The target is the molybdopterin synthase sulfur carrier subunit from Oomycota: MKIKVLYFASAREEIGLREEKLELPETDDKGVITLASLRRLLMDKYPQATATIESITLARNLEYSEDDVALQDGDEVALIPPISGG

The starting antibody Fv, numbered sequentially along each chain, is: VH: QITLKESGPTLVKPTQTLTLTCTVSGFSVTKYIVNWIRQPPGKALEWLGVIFKSGKAYYNAAFMSRLTITKDNSKNQVVLTMNNMDPVDTATYYCARLARSDFAPYFDYWGQGTLVTVSS VL: DIQMTQSPSSLSASVGDRVTITCKASQDNDFFAAWYQQKPGKAPKLLIYDTSIRATGVPDRFSGSGYGTDFTFTISSLQPEDIATYFCQQMILGYATFGQGTKLEIK

In silico complex, binder last:
């Protein structure tokens, strides 16, 4: 599958990219590829940003999403800080 | 022609539940996201909440214990329910369409608003 | 949680004047600002989105800019029809925050 990843705030600064396209398998040994799988892959790819990637919120297709959510071809995923009411 | 229209009661008594319906035309609530915003007389705009295409709603923390936002895709409607109304909740209530851009959403179309007065 | 602090709260100016309104975000999270005009008794109308892009049909005298946490809205030559309250707004997915507004009057 092909997905687009976008980086905001500390993730953008530490990774040095605004966005990138990734090619991922449709499944792995554990079944479908999830946001948790993507988070692990990005932590491995960008060891300088591991702490930030581990804790930052993920949004799939412009909606904040839990790590157990499955990825699909054409998905757009943002590493973005959440905003609570104020 | 894109329009949003708020409908519902204009007067509620304290402790009652307010239900407002946003009926939209010129676009589908399956393709665009509608938010609720209110404005007390002479005061600033207050964002209340949003319902996403998935049906998941997010609320301003100040109101989340009293708010429910739902939608009916077949009727092209978004519904706000607010429990335990108080006179401080007197405001003009708007629904507004979320425009999409990369990571900087904004409200491109607003309903005319409906004034809801909470009084004995 | 992001707060938008807007200044001034009110402003009085003459026709033809350059008017400047500012908003400050409490955090720099790469977010963009939008600006709305609200005339008395009417719903807000979008003027500027993505910090600096004019919405369709908005006259050239309206402009926006921003750097870091500081966002600026400018009317280059004030017209009588520009009497309104102006709001800045920032939104991230699933939450919006408005500035408290600037009431603009003509002297």
């Amino acid at each position: 599958m092909k997905i687009k990843v976008l980086y905001f705030a500390s993730a953008r600064e530490e990774i040095g990219l605004r966005e990138e396209k990734l090619e991922l398998p449709e499944t792995d040994d554990k079944g479908v590829i999830t946001l948790a799988s993507l988070r692990r892959l990005l932590m491995d790819k960008y060891p300088q940003a591991t702490a930030t990637i581990e804790s930052i919120t993920l949004a799939r297709n412009l909606e904040y999403s839990e790590d157990d959510v499955a990825l699909q071809d054409g998905d757009e995923v943002a590493l973005i800080p959440p905003i609570s009411g104020g | 022609q894109i329009t949003l229209k708020e409908s519902g009661p204009t007067l509620v008594k304290p402790t009652q539940t307010l239900t407002l319906t946003c009926t939209v035309s010129g676009f589908s609530v399956t393709k665009y996201i509608v938010n609720w915003i209110r404005q007390p007389p002479g005061k600033a705009l207050e964002w209340l909440g949003v319902i996403f295409k998935s049906g998941k709603a997010y609320y301003n923390a100040a109101f989340m214990s009293r708010l429910t936002i739902t939608k009916d895709n077949s009727k092209n409607q978004v519904v706000l329910t607010m429990n335990n109304m108080d006179p401080v909740d007197t405001a003009t209530y708007y629904c507004a369409r979320l425009a999409r851009s990369d990571f900087a959403p904004y409200f491109d179309y607003w309903g005319q608003g409906t004034l809801v007065t909470v009084s004995s | 949680d992001i707060q938008m602090t807007q200044s001034p709260s009110s402003l009085s100016a003459s026709v033809g004047d350059r008017v400047t309104i500012t908003c400050k975000a409490s955090q720099d999270n790469d977010f963009f600002a939008a600006w709305y005009q609200q005339k008395p008794g009417k719903a807000p109308k979008l003027l500027i989105y993505d910090t600096s892009i004019r919405a369709t049909g908005v006259p050239d005298r309206f402009s926006g800019s921003g750097y870091g946490t500081d966002f600026t809205f400018t009317i280059s030559s004030l017209q009588p029809e520009d009497i309104a309250t102006y709001f800045c707004q920032q939104m991230i997915l699933g939450y919006a925050t408005f500035g408290q507004g600037t009431k603009l009057e003509i002297k």

All structures and outcomes here come from computational predictions, not from measurements.

## Variant 1: Ser54, Ile92 and Tyr95

Heavy Ser54Asn + light Ile92Met + light Tyr95Asn is computed to be unfavorable, so the starting antibody remains the working design. Originally, heavy Ser54 hydrogen-bonds to target Glu63, while light Ile92 and Tyr95 brush the target's tail around Ile80 and Ile83. The variant cannot be placed reliably on the target, which leaves the cause open.

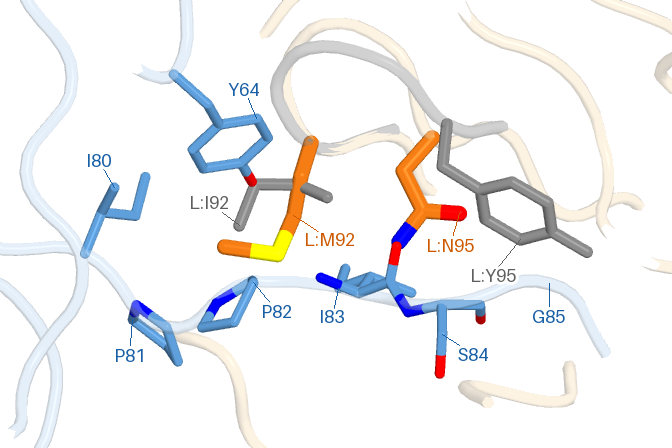
Light Ile92Met + Tyr95Asn, overlaid on the earlier pose, with old side chains gray, new ones orange and target residues, including Tyr64, Ile80 and Ile83, blue. Here and below, any dashes link polar atoms that lie close in one sampled model; the description keeps to bonds found in a majority of the models.

## Variant 2: Leu93

Light Leu93Ile leaves predicted binding about the same and is not kept. The leucine rests against target Leu62 and Tyr64, with a backbone hydrogen bond to the latter. Isoleucine is similarly hydrophobic, but its placement is uncertain.

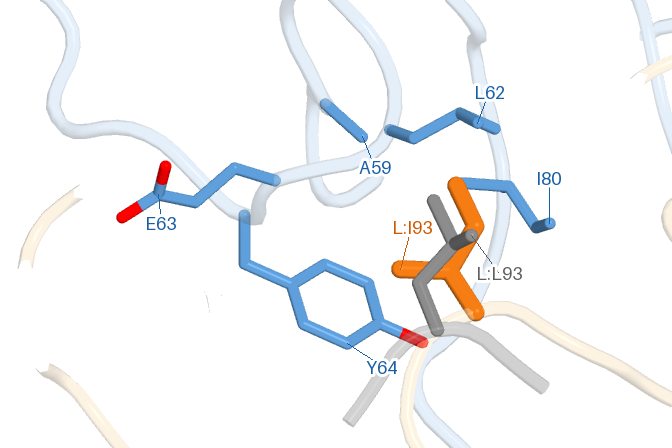
Light Leu93Ile beside target Leu62, Tyr64 and Ile80.

## Variant 3: Tyr58, Leu93 and Gly94

With heavy Tyr58Trp + light Leu93Phe + light Gly94Asp, the antibody is predicted to bind more weakly, and the swaps are dropped. Heavy Tyr58 and light Leu93 both lean on target Tyr64, while light Gly94 has no lasting contact. Larger rings might crowd that tyrosine, though without a dependable pose this is a guess.

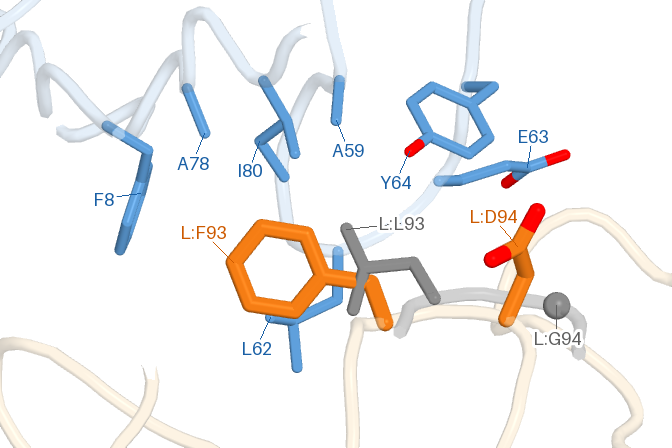
Light Leu93Phe + Gly94Asp near target Phe8, Leu62 and Tyr64.

## Variant 4: Phe52, Ser54 and Gly94

Heavy Phe52Tyr + heavy Ser54Asn + light Gly94Val is computed to be unfavorable and is set aside. Both original heavy residues engage target Glu63, one by packing and the other by a hydrogen bond. Disturbing them may be costly, but the new complex is too uncertain to tell.

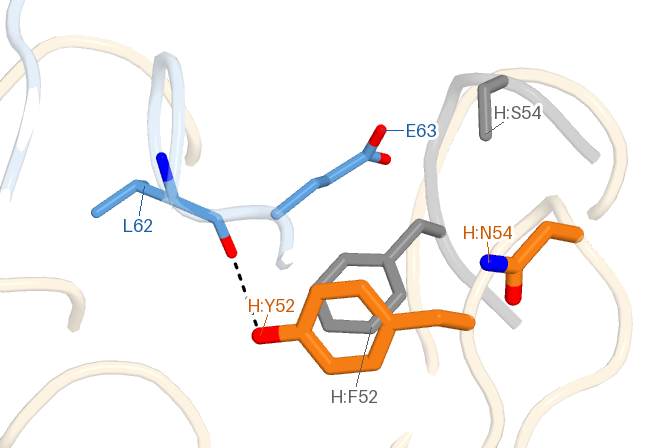
Heavy Phe52Tyr + Ser54Asn with target Leu62 and Glu63.

## Variant 5: Lys53, Phe31 and Ala33

The variant heavy Lys53Tyr + light Phe31Met + light Ala33Val is predicted to bind more tightly and becomes the working design. Where light Phe31 packs against target Ile80, the flexible methionine reaches Phe8 as well. Heavy Tyr53 grazes target Asn61 and Glu63, whereas the lysine has no steady partner, and light position 33 stays out of contact. Broader hydrophobic coverage is a plausible reason, though no swap is tested alone.

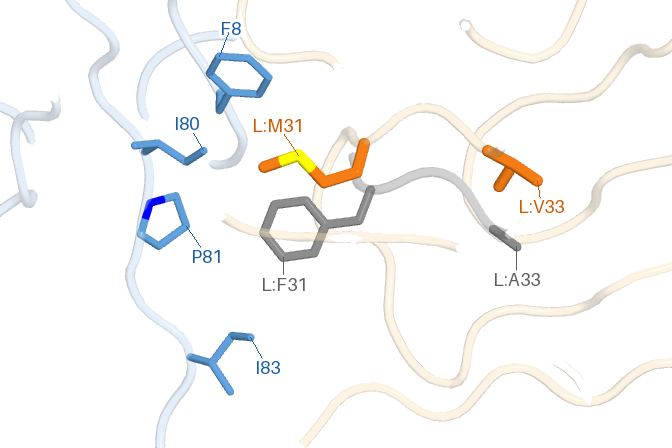
Light Phe31Met + Ala33Val with target Phe8 and Ile80.

## Variant 6: Val29, Lys56, Arg100 and Ala104

On the heavy chain, Val29Leu + Lys56Arg + Arg100His + Ala104Arg is computed to be favorable, and all four carry forward. Heavy His100 settles against target Leu62, which the arginine only skims; a compact ring may suit that nonpolar side chain. Heavy Arg56 picks up faint contacts with target Glu63, Tyr64 and Glu66, and heavy Leu29 makes none.

There are apparent costs too. Heavy Arg104 brings a positive charge near target Arg18, and light Met31 loses its packing against target Ile80.

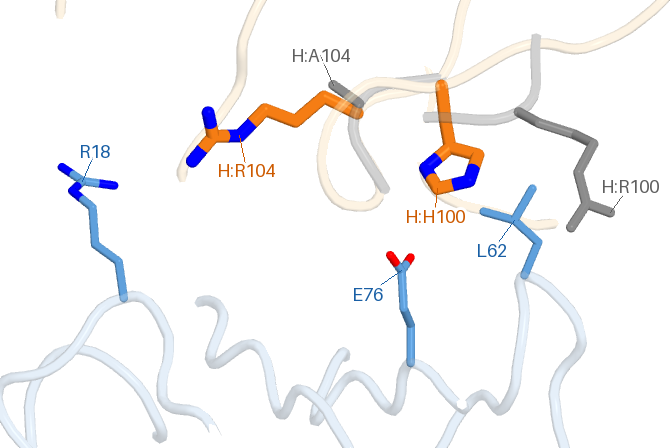
Heavy Arg100His + Ala104Arg near target Arg18, Leu62 and Glu76, with the old binder overlaid on the new pose.

## Variant 7: Phe107 and Phe32

Adding heavy Phe107Leu + light Phe32Ala gives a new working design, predicted to bind more tightly. Neither new side chain holds onto the target, and light Phe32's glancing contact with target Arg18 disappears. The gains are elsewhere: heavy Arg104 now packs against target Phe8, and light Met31 against Phe8 and Ile80. Removing bulky rings may give these residues room to settle.

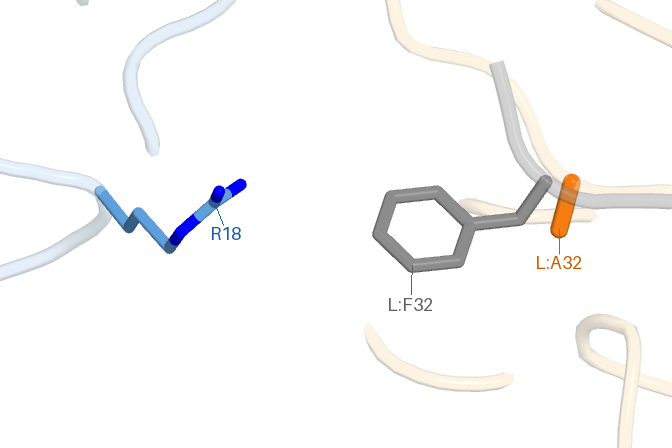
Light Phe32Ala beside target Arg18.

## Variant 8: Phe103 and Leu93

Heavy Phe103Leu + light Leu93Val is computed to be strongly unfavorable and is discarded. Heavy Phe103, in CDR-H3, nestles among target Leu6, Phe8, Ala59, Asn61, Leu62, Glu76 and Ala78. Leucine loses Phe8, Ala59 and Asn61, suggesting that this largely nonpolar patch needs a broad ring. Light Val93 still meets target Leu62 and Tyr64 and adds Glu63, but lacks the backbone hydrogen bond, so either swap may contribute.

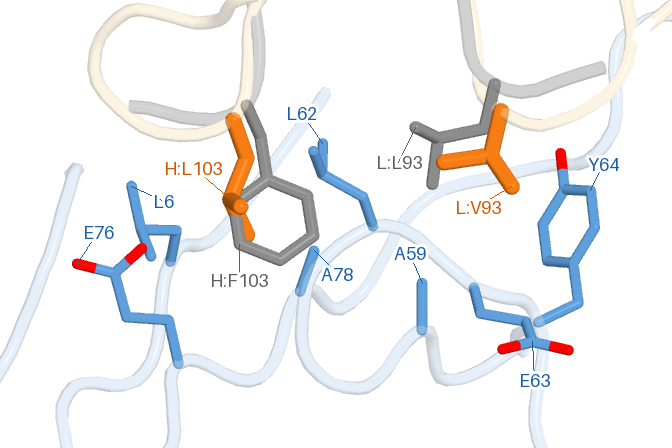
Heavy Phe103Leu + light Leu93Val among target Leu6, Leu62, Tyr64 and Ala78.

## Variant 9: Phe52, Asp102 and Arg104

After heavy Phe52Met + Asp102Leu + Arg104Val, the antibody is predicted to bind more weakly, so the working design stands. Heavy Met52 keeps the phenylalanine's contacts with target Leu62 and Glu63. Heavy Leu102 removes a like-charge pairing with target Glu19 but forfeits the salt bridge to Lys4, and heavy Val104 scarcely reaches target Phe8. Light Met31 also lets go of target Ile80, and light Leu93 loses its hydrogen bond. These losses seem to outweigh the reduced repulsion and new contacts elsewhere.

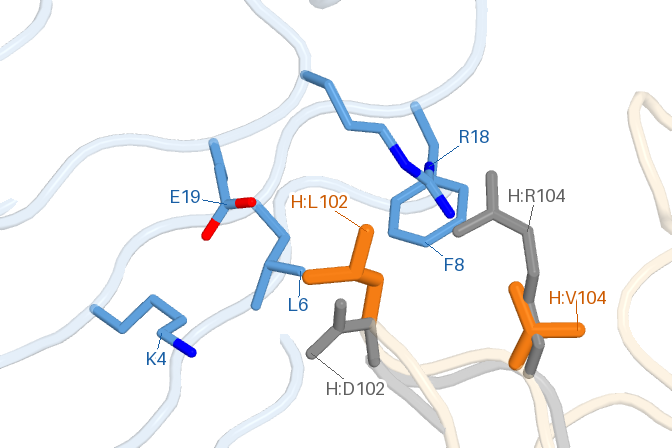
Heavy Asp102Leu + Arg104Val with target Lys4, Phe8, Arg18 and Glu19.

## Variant 10: Phe52 and Gly94

The pair heavy Phe52Met + light Gly94Asn is computed to be favorable and joins the working design. Light Asn94 lies against target Tyr64, filling a position where glycine makes no steady contact. Heavy Met52 keeps target Glu63 but gives up Leu62, and light Leu93 loses its backbone hydrogen bond. The asparagine's packing is the visible gain, although its effect is not isolated.

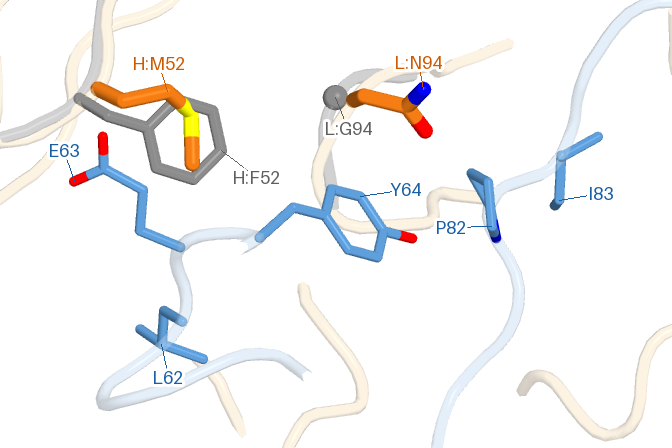
Heavy Phe52Met + light Gly94Asn near target Glu63, Tyr64 and Ile83.

## Variant 11: Thr51 and Leu93

Light Thr51Asp + Leu93Ile is predicted to bind more weakly and is left behind. The contacts do not explain why. Light Ile93 retains target Leu62 and Tyr64 and adds Ile80, while light position 51 stays off the target. Since Leu93Ile is neutral in an earlier background, some suspicion falls on the new aspartate.

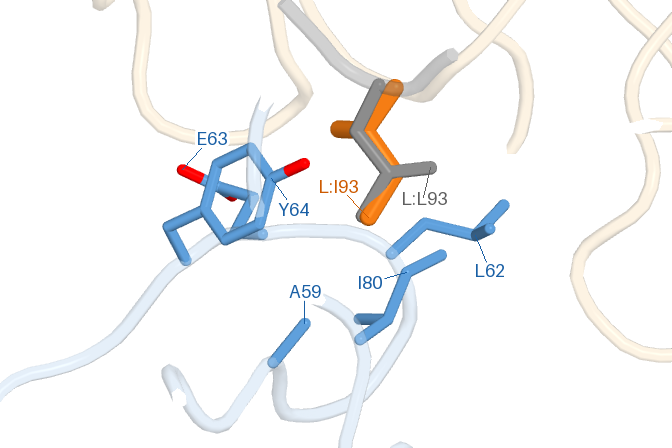
Light Leu93Ile among target Leu62, Tyr64 and Ile80.

## Variant 12: Phe103 and Asn94

With heavy Phe103Ile + light Asn94Gln, the antibody is predicted to bind far more weakly, and neither swap stays. The pose shifts, and heavy Ile103 abandons the ring's entire patch for target Glu19. Light Gln94 loses target Tyr64 and merely brushes Leu62. This variant and variant 8 both remove heavy Phe103, which points to that ring as an anchor.

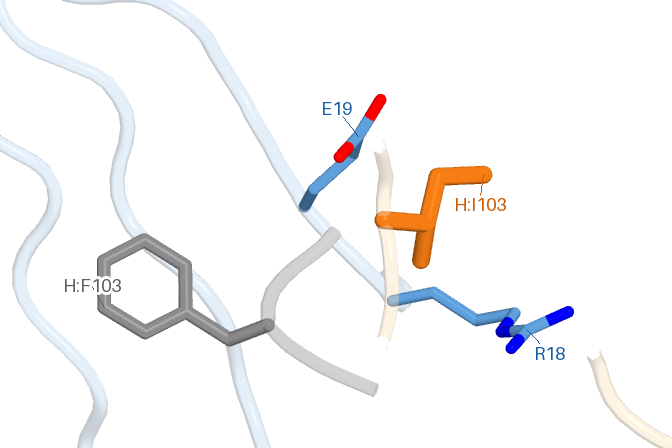
Heavy Phe103Ile near target Arg18 and Glu19, with the old binder overlaid on the new pose.

## Variant 13: Asn29

Light Asn29Thr is computed to be roughly neutral and is not adopted. Both small polar side chains sit against target Ile83, apparently doing the same job.

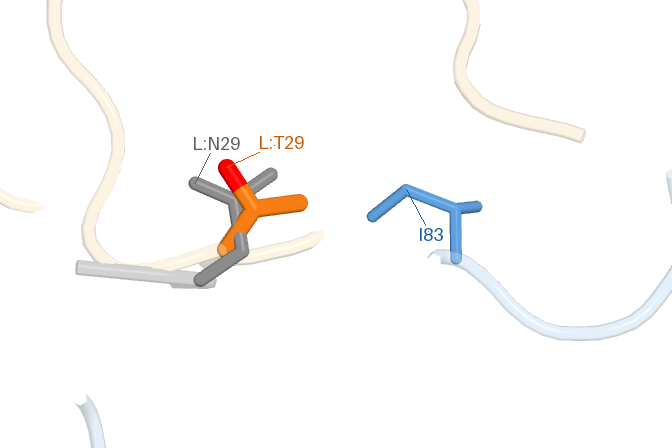
Light Asn29Thr beside target Ile83.

## Variant 14: Arg104, Met31, Thr51 and Met91

Heavy Arg104Lys + light Met31Phe + light Thr51Asp + light Met91Tyr is computed to be unfavorable, leaving the working design unchanged. Heavy Lys104 loses the arginine's contact with target Phe8. Light Phe31 covers target Phe8 and Ile80 as methionine does, and light positions 51 and 91 remain out of contact. Despite some gains elsewhere, heavy Asp102 slips off target Leu6 and light Asn94 off target Tyr64. No single swap can be blamed, though light Thr51Asp again accompanies a setback.

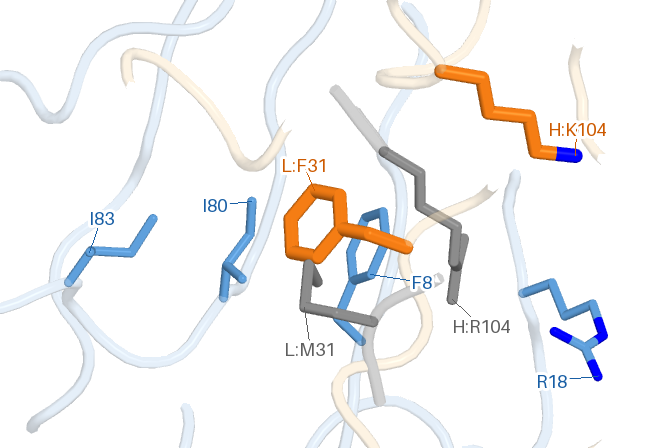
Light Met31Phe + heavy Arg104Lys with target Phe8, Arg18 and Ile80.

## Variant 15: Tyr58, Pro105 and Leu93

Together, heavy Tyr58Asp + heavy Pro105Leu + light Leu93Ile make little difference to predicted binding and are not retained. Heavy position 58 loses a faint contact with target Tyr64, while heavy Leu105 gains one with target Leu62. Light Ile93 keeps the leucine's partners. Opposing effects could be cancelling.

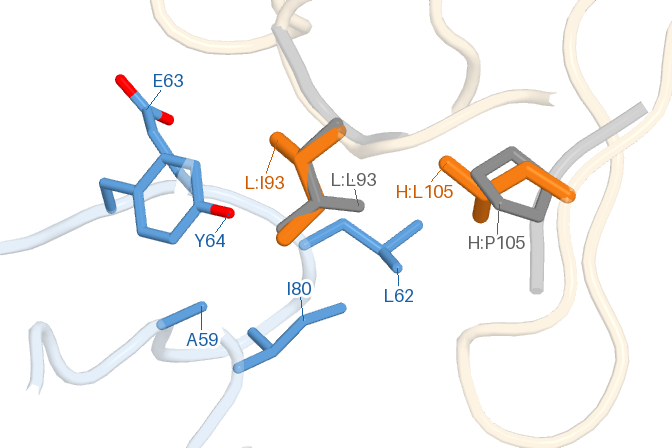
Light Leu93Ile + heavy Pro105Leu near target Ala59, Leu62 and Tyr64.

## Variant 16: Pro105

On its own, heavy Pro105Leu is computed to be favorable and is kept. That suggests the other two swaps in variant 15 jointly mask its benefit. Unlike proline, the leucine grazes target Leu62, but heavy Phe103 loses target Ala59, so the contacts explain little. Replacing a rigid proline may let CDR-H3 sit more comfortably.

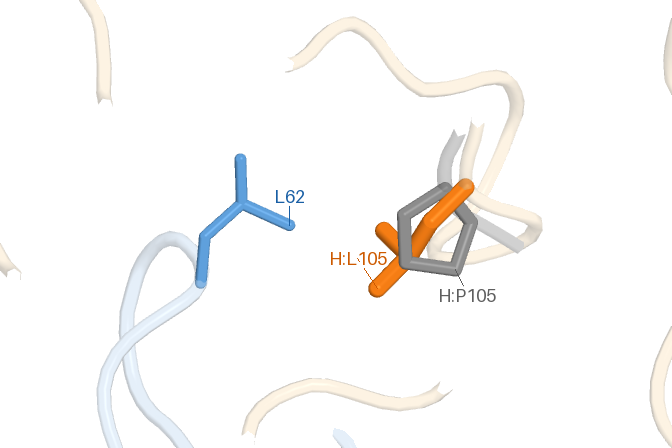
Heavy Pro105Leu beside target Leu62.

## Variant 17: Arg104

Heavy Arg104Lys is predicted to bind about as tightly as the working design, so arginine stays. Here lysine preserves both the packing against target Phe8 and the like charge near Arg18. Light Asp30 gains a salt bridge to target Arg18, while light Asn29 loses target Ile83.

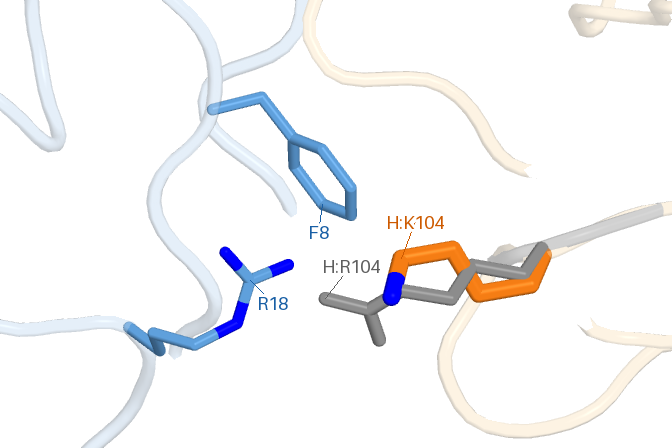
Heavy Arg104Lys with target Phe8 and Arg18.

## What this target wants

The best design overall is variant 16, predicted to bind far more tightly than the start. It carries heavy Val29Leu + Phe52Met + Lys53Tyr + Lys56Arg + Arg100His + Ala104Arg + Pro105Leu + Phe107Leu and light Phe31Met + Phe32Ala + Ala33Val + Gly94Asn.

Its sequence is: VH: QITLKESGPTLVKPTQTLTLTCTVSGFSLTKYIVNWIRQPPGKALEWLGVIMYSGRAYYNAAFMSRLTITKDNSKNQVVLTMNNMDPVDTATYYCARLAHSDFRLYLDYWGQGTLVTVSS VL: DIQMTQSPSSLSASVGDRVTITCKASQDNDMAVAWYQQKPGKAPKLLIYDTSIRATGVPDRFSGSGYGTDFTFTISSLQPEDIATYFCQQMILNYATFGQGTKLEIK

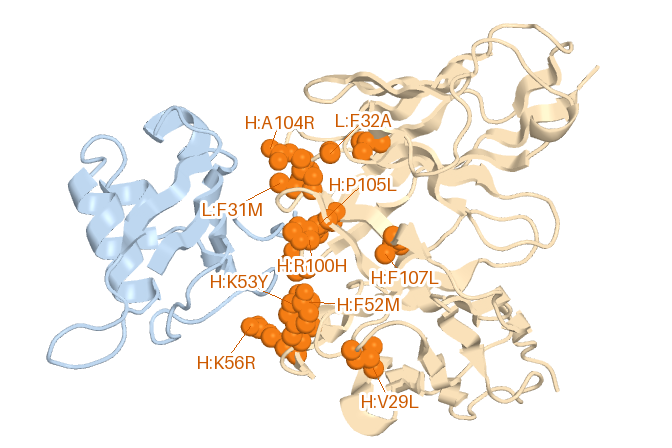
The final complex, with the target pale blue, the binder pale orange and side chains that differ from the start as orange spheres.

The predictions favor an aromatic ring at heavy 103, covering target Leu6, Phe8, Leu62 and Ala78. Around it, they favor histidine at heavy 100 against target Leu62, a long arginine or lysine at heavy 104 against target Phe8, and leucine over proline at heavy 105. Hydrophobic light Met31, Ile92, Leu93 and Tyr95 extend the coverage to target Tyr64, Ile80 and Ile83.

The favored design also keeps specific polar pairs. Heavy Asp102 forms a salt bridge with target Lys4, and light Asp30 with target Arg12. Heavy Ser54 hydrogen-bonds to target Glu63, while light Asn94 rests on target Tyr64 and hydrogen-bonds to the backbone of target Ile83.

The predictions argue most strongly against trading heavy Phe103 for leucine or isoleucine. They also discourage asparagine at heavy 54, aspartate at light 51, and removing the charges at heavy 102 and 104 together, although each of these warnings rests on swaps made in combination.